# Mutating a minibinder against a SprT family metalloprotease

The target is a SprT family zinc-dependent metalloprotease from Paracoccaceae, possibly one domain of the full protein.

Target sequence: MRVAAPPAISEDAVRVAVVTRLGWIKKKQREFEGQARQSERRYVSGETHFVFGKPLRLLVQPNDKNRCAIRPDASDRLTMLVPAGSTSDQNARRMATWYRSQLREKAAPRIVKWSDRLGVPVPRWGIRLMKTKWGSCNPEKGLVWLNLDLAKKPLAALDYVILHEMAHFVSPH

The binder is a helical protein of 75 residues.

Starting binder: MSKSEEILNILGGMSSEFLSAFKEEAKKIGILKALKQAREAYIKLLNAMDDSDDKEVREAIKSDIEILSKAIKAA

The site is mostly helical, taking in target residues from Arg15 to Gln29, Lys113 to Leu118 and Ala156 to His173, along with a loop and strand at Lys133 to Ser136. All structures and outcomes here are computed, so each verdict rests on a model's score and not on an experiment. Each mutant is compared with the baseline, the best design so far.

1. What does glutamine do in place of Glu17, in the binder's second helix? It is predicted to strengthen binding, and the mutant becomes the baseline. Glu17 lay against the target's Lys133, close to the like charge of Glu165. Gln17 rests on Trp134, and the binder's Glu66 gains a salt bridge to the target's Arg15. Removing a repulsion while keeping a polar side chain of similar size is the likely benefit.

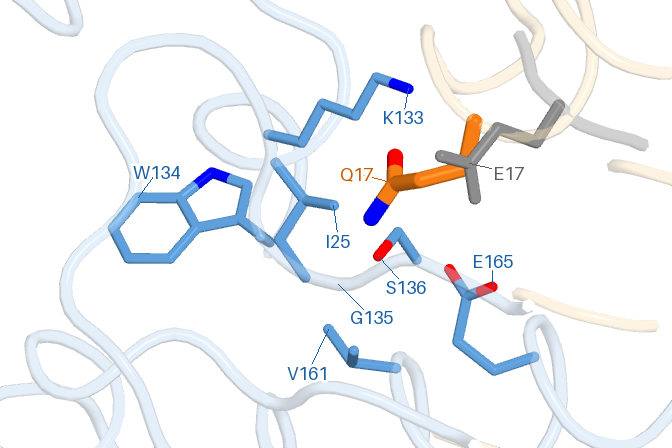
Glutamine (orange) replaces Glu17 (gray) near the target's Lys133, Trp134 and Glu165 (blue). Throughout, dashed lines are the polar contacts of just the one model drawn; some don't hold up in repeat predictions, and the text doesn't count them.

2. How does leucine fare in place of Asp53, in the loop between the binder's third and fourth helices? It is far inferior by the score, and the model finds no reliable placement for the binder. Asp53 forms salt bridges with the target's Lys113 and Arg117 and touches Trp114. Leucine is similar in shape but uncharged, which suggests that these charge pairs anchor the complex.

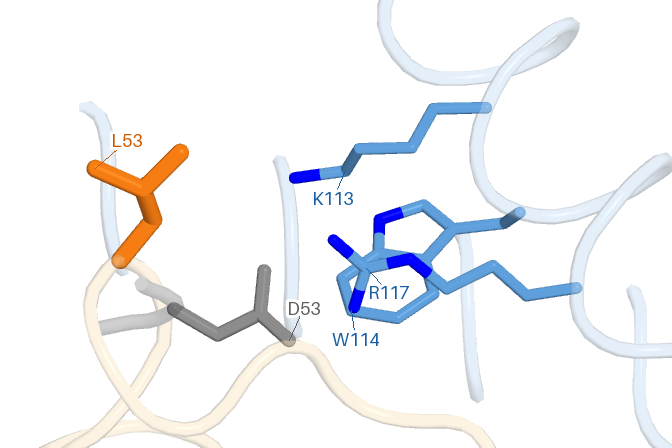
Leucine in place of Asp53, laid onto the earlier pose, with the target's Lys113, Trp114 and Arg117.

3. What about tyrosine in place of Gly13, in the binder's first helix? Predicted binding is weaker. The glycine backbone hydrogen bonds to the target's Lys26, whereas tyrosine reaches Gln29 and Thr132 to Trp134, bonding to the backbone of Thr132 and Lys133. The binder shifts, and its Glu56 loses a salt bridge to the target's Arg21. The ring's new contacts apparently do not repay that displacement.

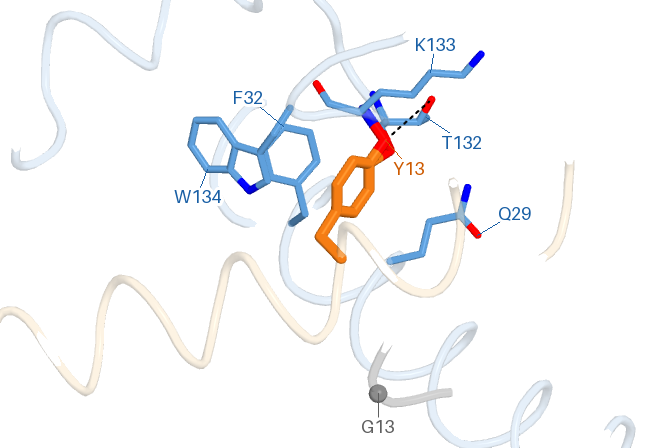
Tyrosine in place of Gly13, with the old binder laid onto the new pose, near the target's Gln29, Thr132, Lys133 and Trp134.

4. Suppose the binder has tryptophan in place of Ser16, in its second helix, and serine in place of Gln37, in its third? This mutant is predicted to bind more tightly and becomes the baseline, keeping Gln17. Both old residues only grazed the target. Trp16 now lies against the target's Lys28, whose long hydrocarbon stem suits an aromatic ring, while Ser37 hydrogen bonds to Ser171 and touches Pro172. Either mutation, or both, could be responsible.

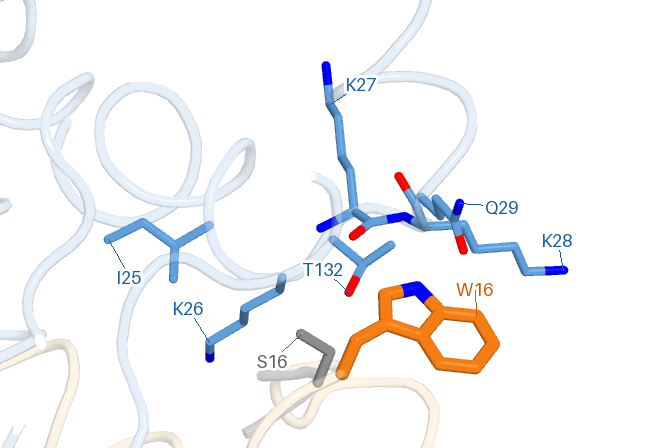
Tryptophan in place of Ser16, beside the target's Ile25 to Gln29 and Thr132.

5. What follows from asparagine in place of Asp64 and glutamate in place of Lys70, both in the binder's fourth helix? The pair is expected to hurt greatly. Asn64 keeps the hydrogen bond to the target's Tyr160 but loses the salt bridge to Lys26, and the binder moves. Position 70 has no lasting contact with either side chain. The lost bridge is the more obvious suspect, though this mutant cannot separate the two mutations.

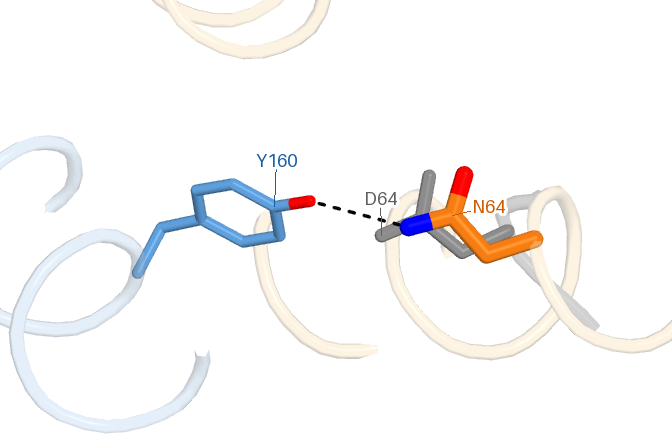
Asparagine in place of Asp64, with the old binder laid onto the new pose, near the target's Tyr160.

6. How about glutamate in place of Phe18, in the binder's second helix, with valine in place of Ile65, in its fourth? Together they are predicted to weaken binding. Phe18 sat against the target's His164 and bonded to it through the backbone, while Glu18 merely brushes Arg21 in an altered pose. Neither residue at 65 holds a contact with the target. Losing the ring may matter, but so may changes in the binder's own packing.

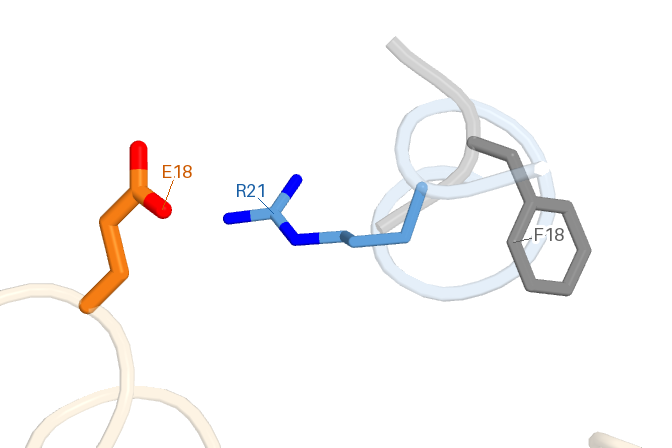
Glutamate in place of Phe18, with the old binder laid onto the new pose, near the target's Arg21.

7. What happens with tryptophan in place of Ala41, in the binder's third helix? The mutant is predicted to bind much more weakly. Alanine fits against the target's Val170 and Ser171, and tryptophan spreads over Leu118, Ala167 and Val170. Those are suitable hydrophobic partners, yet the binder's Ser37 loses its bond to Ser171 and its Tyr42 leaves Ala167. The bulk probably keeps the helix from sitting closely.

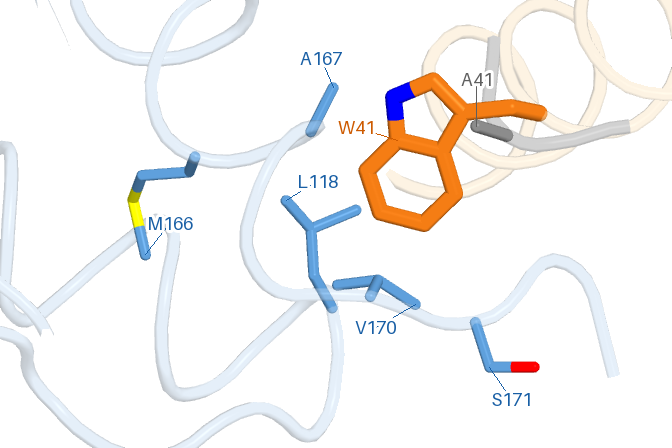
Tryptophan in place of Ala41, among the target's Leu118, Ala167, Val170 and Ser171.

8. What is the effect of alanine in place of Ser15, in the loop after the binder's first helix? Predicted binding is far weaker. Serine touches the target's Lys26 and hydrogen bonds to His164, while alanine only meets Ile25. The pose changes, and the binder's Phe18, Ser37 and Tyr42 all lose contacts. The hydroxyl may help position this loop, through the target or through the binder's own backbone.

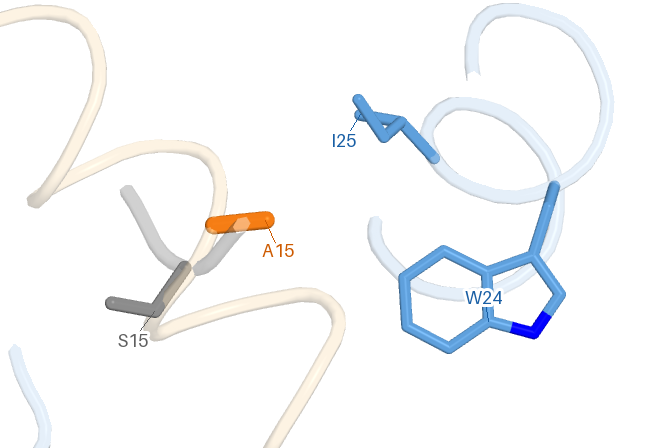
Alanine in place of Ser15, with the old binder laid onto the new pose, near the target's Trp24 and Ile25.

9. Where does isoleucine in place of Leu45, in the binder's third helix, leave the design? It is about level by the score, so leucine stays. Both side chains nestle against the target's Leu118, Leu163 and Ala167, although a few contacts elsewhere drop away. This hydrophobic patch seems to accept either branching pattern at the same size.

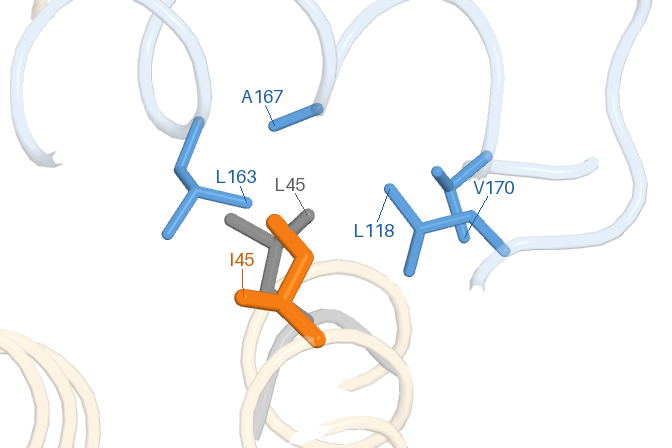
Isoleucine in place of Leu45, against the target's Leu118, Leu163, Ala167 and Val170.

10. What does asparagine in place of the binder's Asp64 do alone? It is far inferior by the score. Again the hydrogen bond to the target's Tyr160 survives, the salt bridge to Lys26 goes, and the binder shifts. This mutation is therefore enough to cause a loss like that of mutant 5. Since the amide nearly matches aspartate in shape, the negative charge is probably what counts.

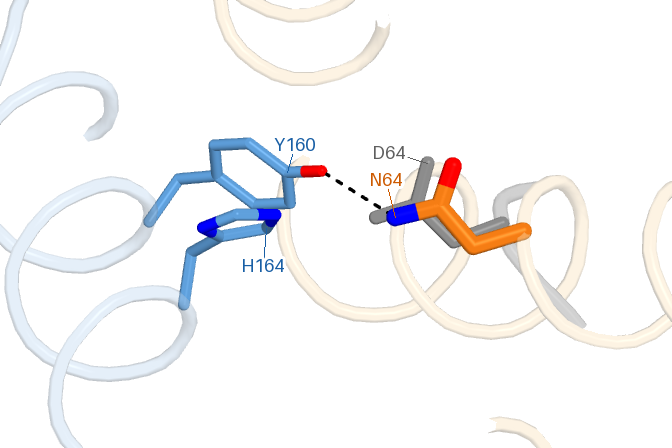
Asparagine in place of Asp64, with the old binder laid onto the new pose, near the target's Tyr160 and His164.

11. And asparagine in place of Ala48, at the end of the binder's third helix? It is expected to hurt badly. Both residues touch the target's Arg117 and Leu118 and make the same backbone bond to Arg117, so the local contacts do not explain the result. The binder's Ser15, Ser37 and Ala41 each lose a contact, perhaps because a larger polar group sits awkwardly beside Leu118.

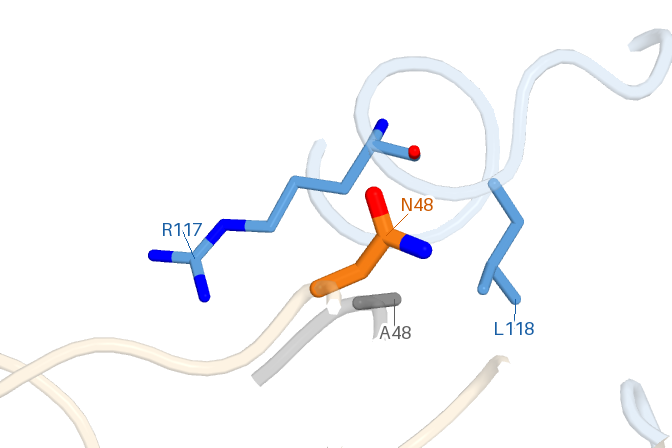
Asparagine in place of Ala48, beside the target's Arg117 and Leu118.

12. What comes of alanine in place of Ser37, in the binder's third helix, combined with leucine in place of the loop residue Asp53? The mutant is far inferior by the score, with no trustworthy pose. It removes both the hydroxyl that bonds to the target's Ser171 and the charge that pairs with Lys113 and Arg117. Leu53 alone had the same effect in mutant 2, so the worth of Ser37 remains open.

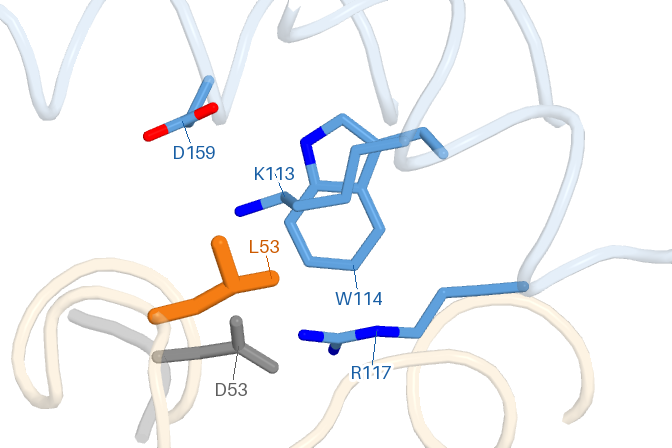
Leucine in place of Asp53, laid onto the earlier pose, with the target's Lys113, Trp114, Arg117 and Asp159.

13. How does glutamine do in place of Ser63, in the binder's fourth helix? Predicted binding is essentially unchanged, and serine is retained. Ser63 just skims the target's Lys26, and the longer glutamine adds only a glancing touch on Val18. The position seems too peripheral for this swap to matter.

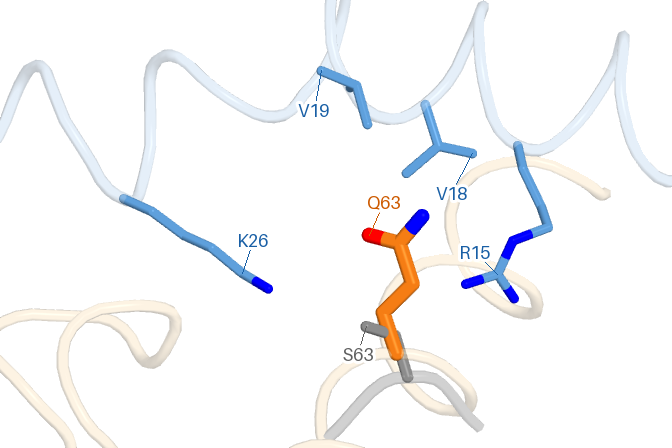
Glutamine in place of Ser63, near the target's Arg15, Val18, Val19 and Lys26.

14. What about tyrosine in place of Gln17, in the binder's second helix? It is predicted to weaken binding. In the current baseline, glutamine touches the target's Lys133 and His164. Tyrosine trades Lys133 for Trp134, and the binder's Phe18 loses its backbone bond to His164. Both residues are neutral, so avoiding charge is evidently not enough, and a slim, flexible amide may fit better than a rigid ring.

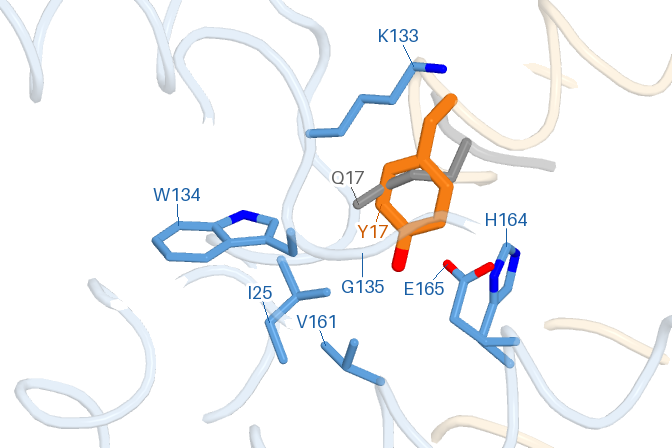
Tyrosine in place of Gln17, near the target's Lys133, Trp134, His164 and Glu165.

15. What does glutamate do in place of Ala21, in the binder's second helix? The mutant is predicted to bind more tightly and becomes the baseline. Alanine hardly reached the target's His168, while glutamate hydrogen bonds to both His164 and His168. The binder's Gln17 also gains bonds to Glu165 and to the backbone of Trp134 and Gly135. This network apparently outweighs the new like charge near Glu165 and the loss of Phe18's backbone bond.

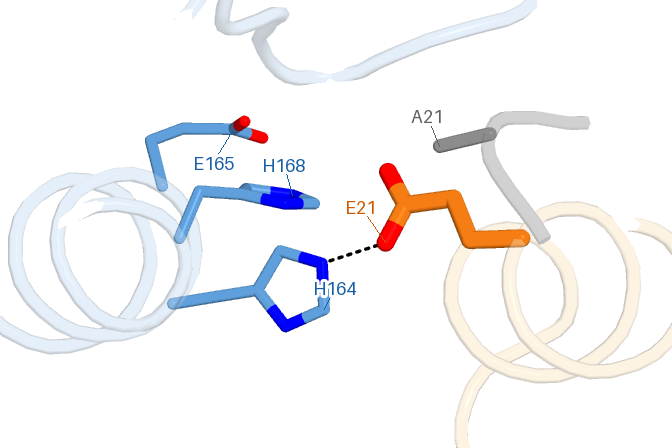
Glutamate in place of Ala21, with the target's His164, Glu165 and His168.

Mutant 15 is the best design overall, carrying Trp16, Gln17, Glu21 and Ser37. It is far superior to the start by the score, and its interface is predicted with confidence.

Final binder: MSKSEEILNILGGMSWQFLSEFKEEAKKIGILKALKSAREAYIKLLNAMDDSDDKEVREAIKSDIEILSKAIKAA

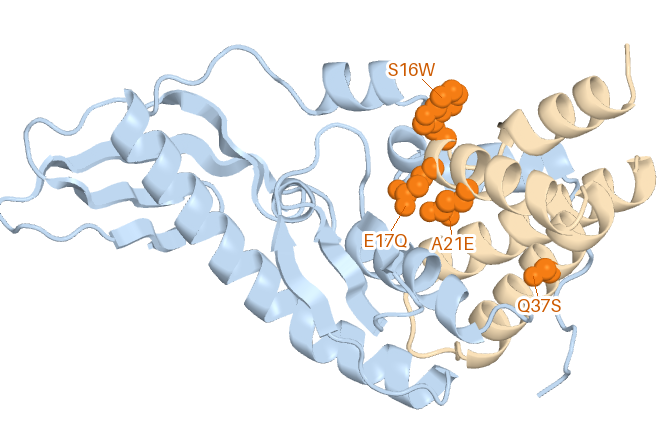
The final complex, with the target in pale blue, the binder in pale orange and the side chains that differ from the start as orange spheres.

For this target, the predictions favor acidic anchors on the binder: Asp53 against the target's Lys113 and Arg117, and Asp64 against Lys26 and Tyr160. They also favor a closely fitting third helix, with leucine or isoleucine at 45 on the target's Leu118, Leu163 and Ala167, flanked by small alanines at 41 and 48.

Around the target's His164, Glu165 and His168, the preferred binder residues are hydrogen bonders: serine at 15, glutamine at 17 and glutamate at 21. Trp16 and Ser37 are supported only as a pair, and the case for Phe18 also rests on a double mutant. The predictions weigh against neutralizing either anchor, removing the hydroxyl at 15, adding bulk at 13, 41 or 48, and placing glutamate or tyrosine at 17.